A phenylalanine lies on a strand of the target, a bacterial BrnT family toxin, where it forms a hydrophobic patch with isoleucines and valines. Charged side chains border the patch. The binder is a nanobody with three binding loops, CDR1 to CDR3. All structures and effects on binding here are computed rather than measured, and may be mistaken.

Target sequence: MYYMKLAFTWDENKNASNKQKHGVSFEEASTIFNSSPLEIFEDPDHSDAEDRYIAVGFSDKARALIVVHCENNVGTEIRIISARKATNKERTEVFGG

Starting nanobody: EVQLVESGGGLVQPGGSLRLSCAASGFSMIFYSMSWVRQAPGKGLEWIGRIYPDGSTKYNPSLKSLVTISRDNSKNTLYLQMNSLRAEDTATYYCAKDKDVDIYYYEGTDGLDYWGQGTTVTVSS

Predicted complex (target, then binder):
């Protein structure tokens, strides 16, 4: 079995506001990256300095999440920008289709 | 790069119907709220409606009975169905994208960051 070691970072003020707004902590959001299924999409809502991505996966609380993140050049560090629960329609379109 | 390309405009008779399309590229439409907006000659922008990631819609109350917004996520395409068209519906129609993936309900044209170049609808006999 092959392991990829991931490091997670985030702004703690953003984590607090995200939990208030969406009911999802970045700690929980990080757990989708070590589980399956996981689907990654490009997110055009980014500055010129960083490519952003949308990850869709299941957290350690067994709920589907949408996680906006950036990655370093080699994909070993993930900076979480925002997270929310996936809608039923998003879950179906990503995993049911 | 985000692109939104509207099509389906043209000349239509009063009382007619028309379906506009907006083809999106550079992003997956399913994660974003999307809007239609129009601008009649010599007038300001008029927000028509919005479709959200859960599939629900919200419309400008003055237009609610005349329009339907839908999308086909497999084609990454947004639609505007217009019925019972009147001369006052003559306008350039724009497709636009909300700026982030958060489920956050903006009012009107607030929050729109990418716009198409528009497609022109002329309602005339």
């Amino acid at each position: 079995m092959y392991y990829m070691k991931l490091a997670f970072t985030w702004d703690e003020n953003k984590n607090a506001s995200n939990k208030q707004k969406h009911g999802v902590s970045f700690e929980e959001a990080s757990t989708i990256f070590n589980s399956s299924p996981l689907e990654i999409f490009e997110d055009p809502d980014h500055s010129d300095a960083e490519d952003r991505y949308i990850a869709v996966g299941f957290s350690d609380k067994a709920r589907a999440l949408i996680v906006v993140h950036c990655e370093n050049n080699v994909g070993t560090e993930i900076r979480i920008i925002s997270a929310r629960k996936a809608t039923n329609k998003e879950r179906t379109e990503v995993f049911g289709g | 790069e985000v692109q939104l390309v509207e099509s389906g405009g043209g000349l239509v008779q009063p009382g007619g119907s028309l379906r506009l399309s907006c083809a999106a590229s550079g992003f997956s439409m399913i994660f974003y709220s999307m809007s239609w907006v129009r601008q009649a000659p010599g007038k300001g922008l008029e927000w028509i409606g919005r479709i959200y990631p859960d599939g629900s819609t919200k419309y400008n109350p003055s237009l609610k009975s005349l329009v339907t917004i839908s999308r086909d996520n497999s084609k990454n395409t947004l639609y505007l169905q217009m019925n019972s068209l009147r001369a006052e519906d003559t306008a350039t129609y724009y497709c636009a994208k909300d700026k982030d993936v958060d489920i956050y309900y903006y009012e009107g044209t607030d929050g729109l960051d990418y716009w198409g170049q528009g497609t022109t609808v002329t309602v005339s006999s």

Numbering is sequential along each chain, with no antibody scheme. All mutations are in the nanobody, and each candidate is made from the parent, the best design so far. Only a superior candidate passes its mutations on.

## Candidate 1

Problem: Asp54 in CDR2 rests against target Thr87. What does p.Asp54Gly do?

Solution: The modelled interaction gets weaker. No reliable pose emerges, but removing the side chain probably costs the contact and may loosen the loop.

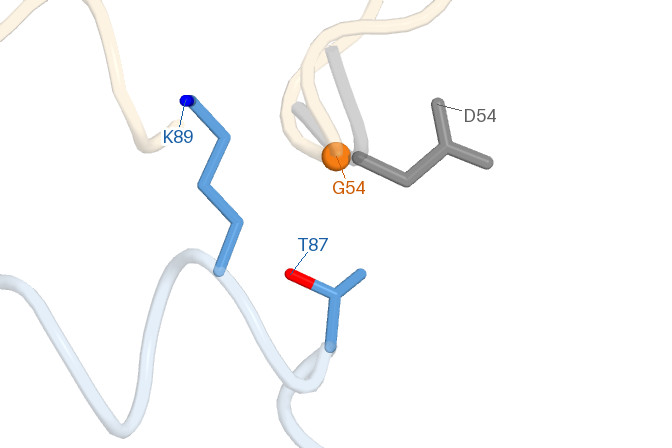
Mutation p.Asp54Gly laid onto the parent's pose, with the old side chain gray, the new residue orange, and target Thr87 and Lys89 blue. Only one of the repeated predictions is pictured each time, with dashes for its possible hydrogen bonds; the text counts only contacts that most of the models share.

## Candidate 2

Problem: Phe31 in CDR1 nestles among target Phe41, Ile54, Val56, Ile66, Glu90 and Val94. How does p.Phe31Met compare?

Solution: It is far inferior by the score, and its placement is uncertain. Methionine is hydrophobic too, so the patch seems to favor a flat, rigid ring.

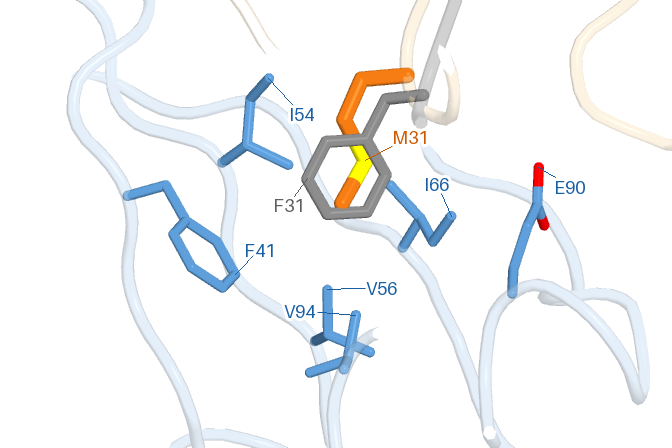
Mutation p.Phe31Met among target Phe41, Ile54, Val56 and Ile66.

## Candidate 3

Problem: Phe31 occupies the patch, while Val101 in CDR3 touches target Ile54 and Val68 and makes a backbone hydrogen bond to target Arg84. What follows from p.Phe31Trp/p.Val101Gln?

Solution: The pair is predicted to impair binding severely, leaving no dependable pose. Tryptophan may be too bulky, or glutamine too polar for these neighbors.

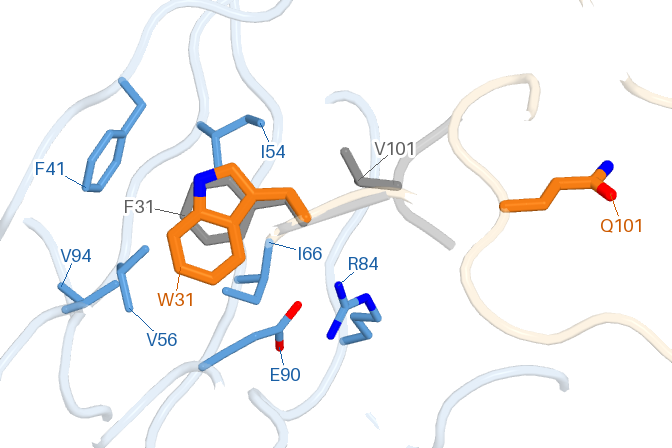
Mutations p.Phe31Trp/p.Val101Gln on the parent's pose, with target Phe41, Ile54 and Arg84.

## Candidate 4

Problem: Tyr114 in CDR3 has no lasting contact with the target. What does p.Tyr114Lys do?

Solution: The modelled interaction gets stronger, making this the new parent. Lys114 also lacks a steady contact, and binder Val101 loses its packing against target Ile54, so contacts do not explain the gain. Longer-range attraction to target Asp43 and Asp45 is one possibility.

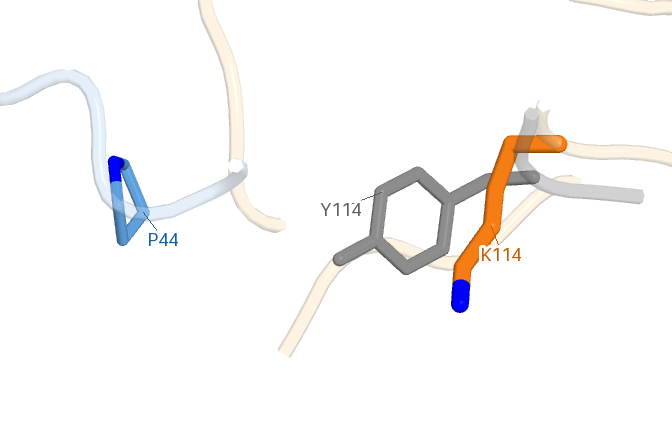
Mutation p.Tyr114Lys with target Pro44.

## Candidate 5

Problem: Ile103 in CDR3 grazes target His22 and Arg84, and Lys114 has no steady partner. How does p.Ile103Pro/p.Lys114Tyr fare?

Solution: It is inferior by the score. Pro103 leans on target Arg84 and Tyr114 brushes target Pro44, while binder Pro53 loses contact with target Glu90. Undoing the favorable lysine could account for the decline, so proline's own effect is unknown.

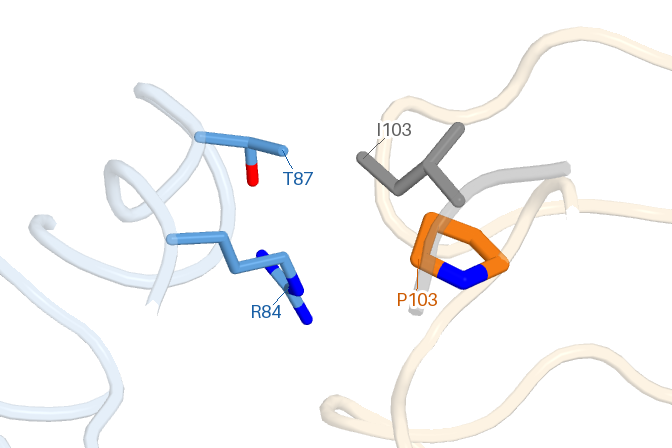
Mutation p.Ile103Pro beside target Arg84 and Thr87.

## Candidate 6

Problem: In this parent, Phe31 fills the patch and adds a backbone hydrogen bond to target Arg84, while Tyr104 in CDR3 holds no stable contact. What about p.Phe31His/p.Tyr104Phe?

Solution: It is expected to reduce affinity greatly, and the binder cannot be placed with confidence. Histidine's smaller, polar ring is the likelier cause, though neither mutation is tested alone.

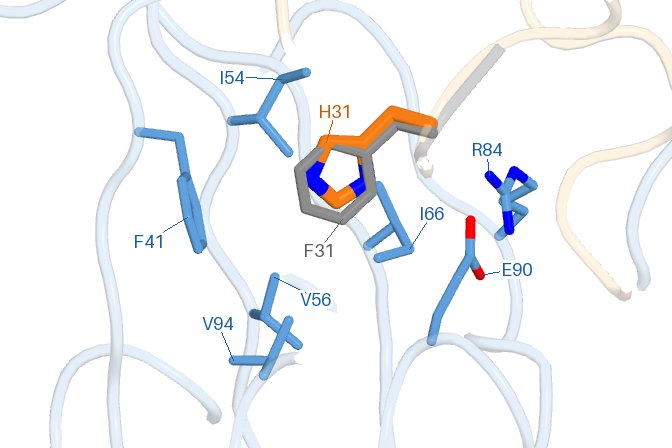
Mutation p.Phe31His on the parent's pose, with target Phe41, Ile66 and Arg84.

## Candidate 7

Problem: Ile30 in CDR1 lies against target Glu90 and Glu93, and Tyr105 in CDR3 has no regular partner. What does p.Ile30Leu/p.Tyr105Asp do?

Solution: It is predicted to improve binding, and both mutations carry forward. Leu30 meets the same glutamates and Asp105 gains no steady contact, leaving the gain unexplained. Leucine may fit the helix better, but either mutation could be responsible.

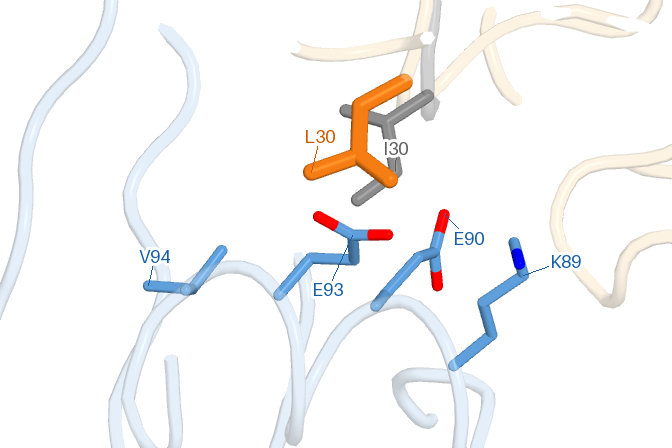
Mutation p.Ile30Leu beside target Glu90 and Glu93.

## Candidate 8

Problem: Leu30 touches target Glu90 and Glu93, and Ile103 now rests on target Arg84. How does p.Leu30Phe/p.Ile103Val compare?

Solution: The modelled interaction gets much weaker, with no trustworthy pose. A ring may crowd the helix, or the shorter valine may cover less of the arginine.

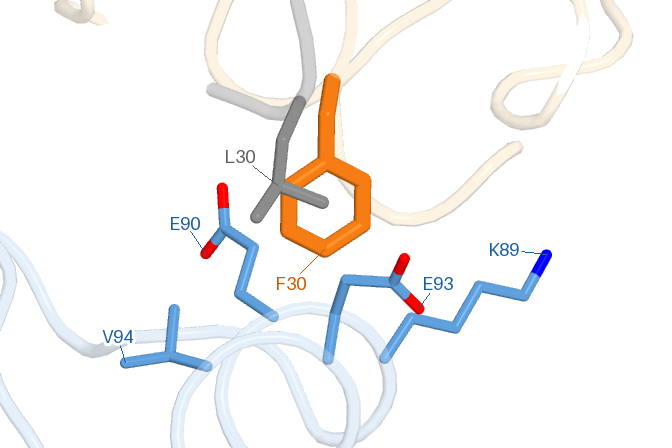
Mutation p.Leu30Phe beside target Glu90 and Glu93.

## Candidate 9

Problem: Phe31 sits in the patch, and Pro53 in CDR2 touches target Glu90. What follows from p.Phe31Ala/p.Pro53His?

Solution: The candidate is far inferior by the score, and its geometry is unresolved. Alanine presumably leaves the patch uncovered, and losing proline may reshape CDR2.

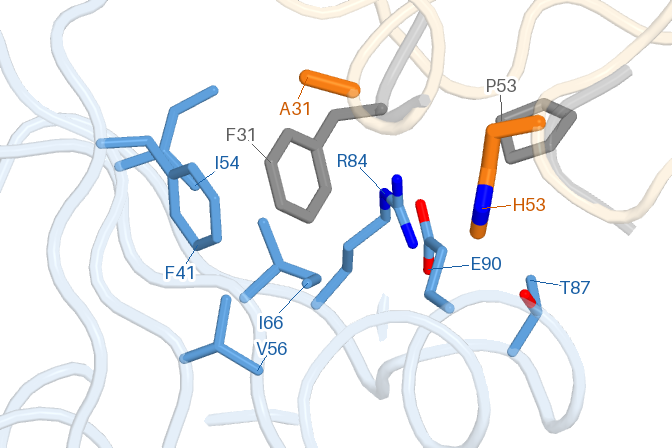
Mutations p.Phe31Ala/p.Pro53His on the parent's pose, with target Phe41, Ile66 and Glu90.

## Candidate 10

Problem: Val101 hydrogen-bonds to target Arg84 through its backbone, and Ile103 lies against the same arginine. What does p.Val101Trp/p.Ile103Tyr do?

Solution: It is expected to reduce affinity sharply. No convincing pose is found, but one or both large rings may push CDR3 away from the arginine.

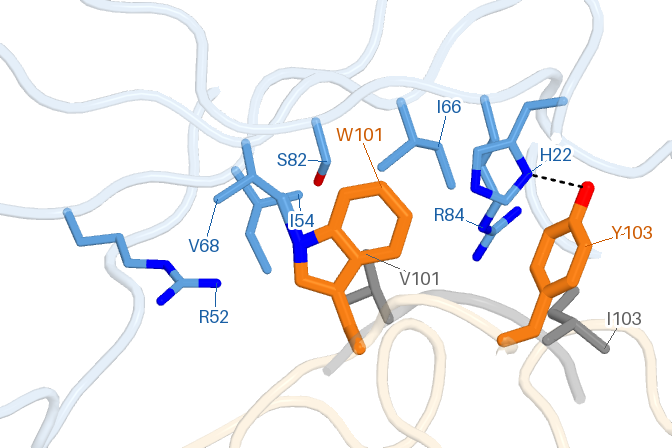
Mutations p.Val101Trp/p.Ile103Tyr near target His22, Val68 and Arg84.

## Candidate 11

Problem: Asp102 in CDR3 forms a salt bridge with target Lys21 and both touches and hydrogen-bonds to target His22. Ile103 contacts target Arg84. How does p.Asp102Gln/p.Ile103Lys fare?

Solution: The modelled interaction gets much weaker. Gln102 switches partners, hydrogen-bonding to target Ser82, Arg84 and the Ile66 backbone, and packing against target Val68 and Ser82 through Arg84. Lys103 has no steady contact. Binder Phe27 and Tyr32 reach target Pro44, and binder Tyr104 bonds to target Arg84, but binder Phe31 loses its backbone bond to that arginine. The new contacts apparently cannot replace the old, and the arginine may repel lysine.

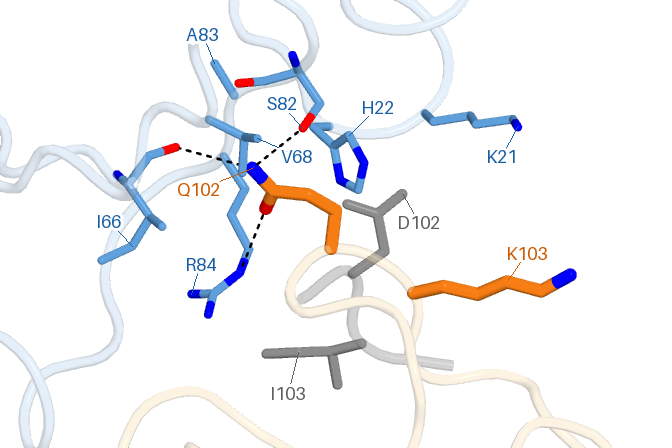
Mutations p.Asp102Gln/p.Ile103Lys with target Lys21, His22, Ser82 and Arg84.

## Candidate 12

Problem: Phe31 covers the patch and touches target Glu90. What does p.Phe31Arg do?

Solution: It is predicted to impair binding greatly, and no clear pose results. Burying a charge among hydrophobic residues probably costs more than the nearby glutamate could repay.

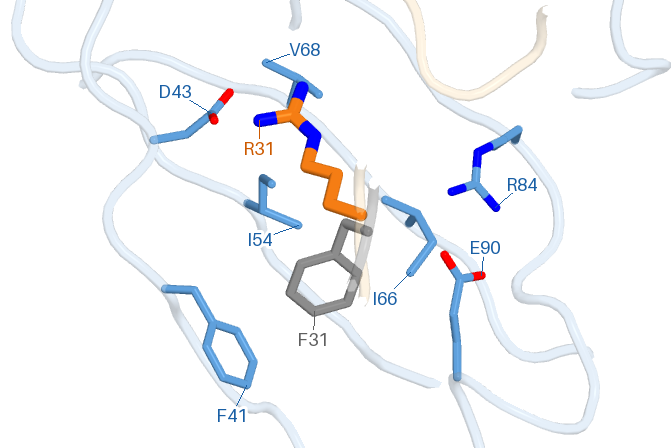
Mutation p.Phe31Arg on the parent's pose, with target Phe41, Ile54 and Glu90.

## Candidate 13

Problem: Phe31 lies in the patch, while Lys97 in CDR3 makes no persistent contact. What about p.Phe31Tyr/p.Lys97Tyr?

Solution: By the score it is far inferior, with an uncertain placement. The added hydroxyl at 31 may lack a partner, or replacing Lys97 may disturb the base of CDR3.

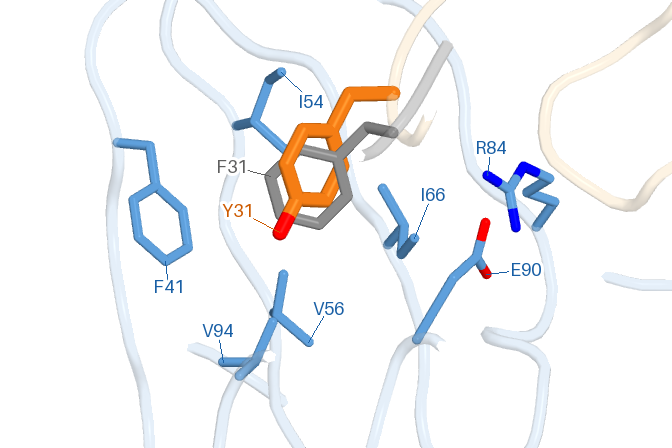
Mutation p.Phe31Tyr among target Phe41, Ile54, Val56 and Ile66.

## Candidate 14

Problem: Val101 engages target Arg84 through its backbone. How does p.Val101Ala compare?

Solution: It is expected to reduce affinity greatly, and the pose is in doubt. Alanine could make the same backbone bond, so that contact does not explain the loss. Valine's branched side chain may hold the loop in shape.

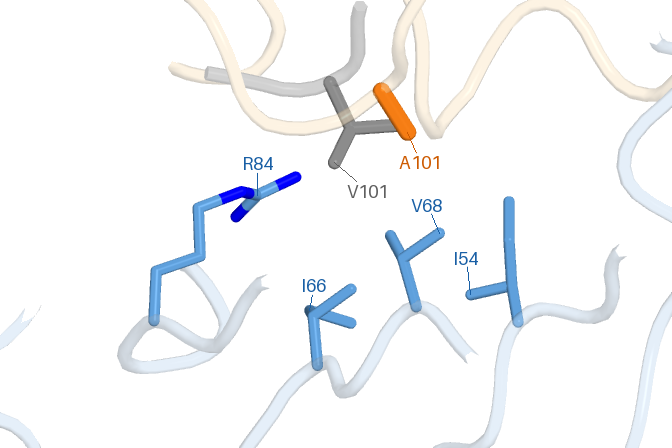
Mutation p.Val101Ala near target Ile54, Ile66, Val68 and Arg84.

## Candidate 15

Problem: Gly26 in CDR1 skims target Pro44, and Tyr104 just reaches target Lys21. What follows from p.Gly26Leu/p.Tyr104Leu?

Solution: The candidate is superior by the score and becomes the parent. Leu26 still only brushes the proline, and Leu104 has no stable contact. Contacts offer no explanation, though replacing glycine might stiffen CDR1.

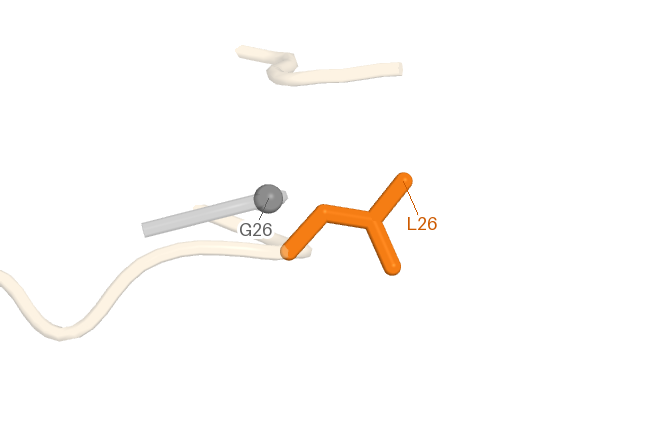
Mutation p.Gly26Leu, with no target residue close enough to draw.

## Candidate 16

Problem: Leu26 grazes target Pro44, and Pro53 rests on target Glu90. What does p.Leu26Ile/p.Pro53Leu do?

Solution: The modelled interaction gets far weaker, without a reliable pose. CDR2 may need proline's rigidity, although isoleucine could also strain CDR1.

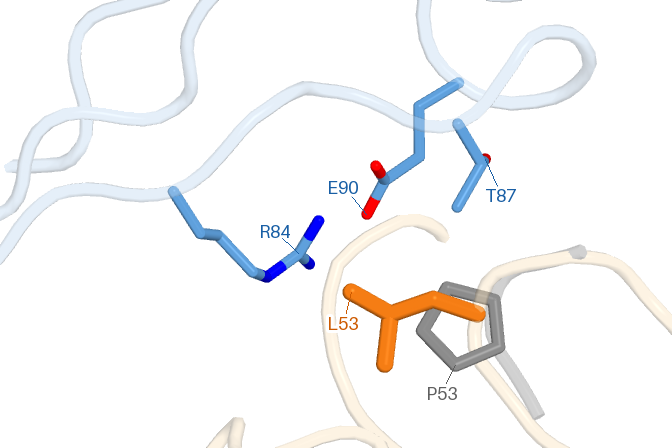
Mutation p.Pro53Leu on the parent's pose, with target Arg84, Thr87 and Glu90.

## Candidate 17

Problem: Ser28 in CDR1 lightly touches target Phe41, and Pro53 contacts target Glu90. How does p.Ser28Met/p.Pro53Arg fare?

Solution: It is predicted to impair binding severely, and the binder finds no settled position. Arginine may be too large for proline's place, but methionine could share the blame.

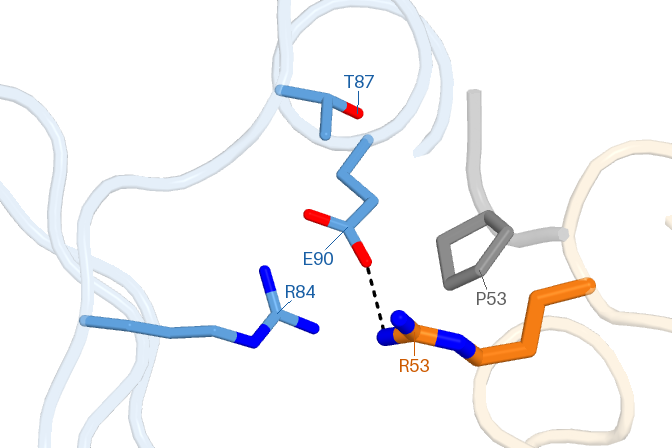
Mutation p.Pro53Arg near target Arg84, Thr87 and Glu90.

## What the target favors

The best design is candidate 15, carrying p.Gly26Leu/p.Ile30Leu/p.Tyr104Leu/p.Tyr105Asp/p.Tyr114Lys. It is far superior to the start by the score, and its interface is predicted with moderate confidence.

Final nanobody: EVQLVESGGGLVQPGGSLRLSCAASLFSMLFYSMSWVRQAPGKGLEWIGRIYPDGSTKYNPSLKSLVTISRDNSKNTLYLQMNSLRAEDTATYYCAKDKDVDILDYEGTDGLDKWGQGTTVTVSS

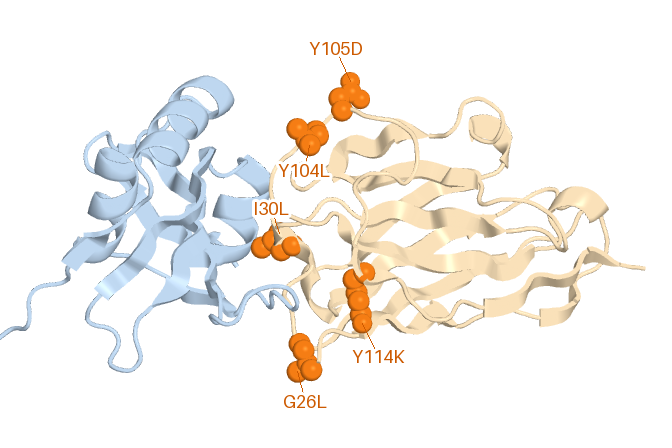
The final complex, with the target pale blue, the binder pale orange and side chains that differ from the start as orange spheres.

The predictions favor phenylalanine at binder position 31 for the hydrophobic patch and a compact, branched valine at 101, both with backbones bonded to target Arg84. They also favor an acidic Asp102 facing target Lys21 and His22, and an aliphatic Ile103 against the arginine. Around this core, binder Leu30 and Pro53 meet the target's helical glutamates, binder Asp54 touches target Thr87, and binder Tyr32 hydrogen-bonds to target Asp43.

The predicted gains come from the margins, and only Lys114 is isolated as a cause. Preferences at binder positions 30, 53, 102 and 103 rest on paired mutations and are less certain. The predictions argue against replacing the ring at 31, trimming the side chains at 54 or 101, putting bulky residues at 53, and giving up the negative charge at 102.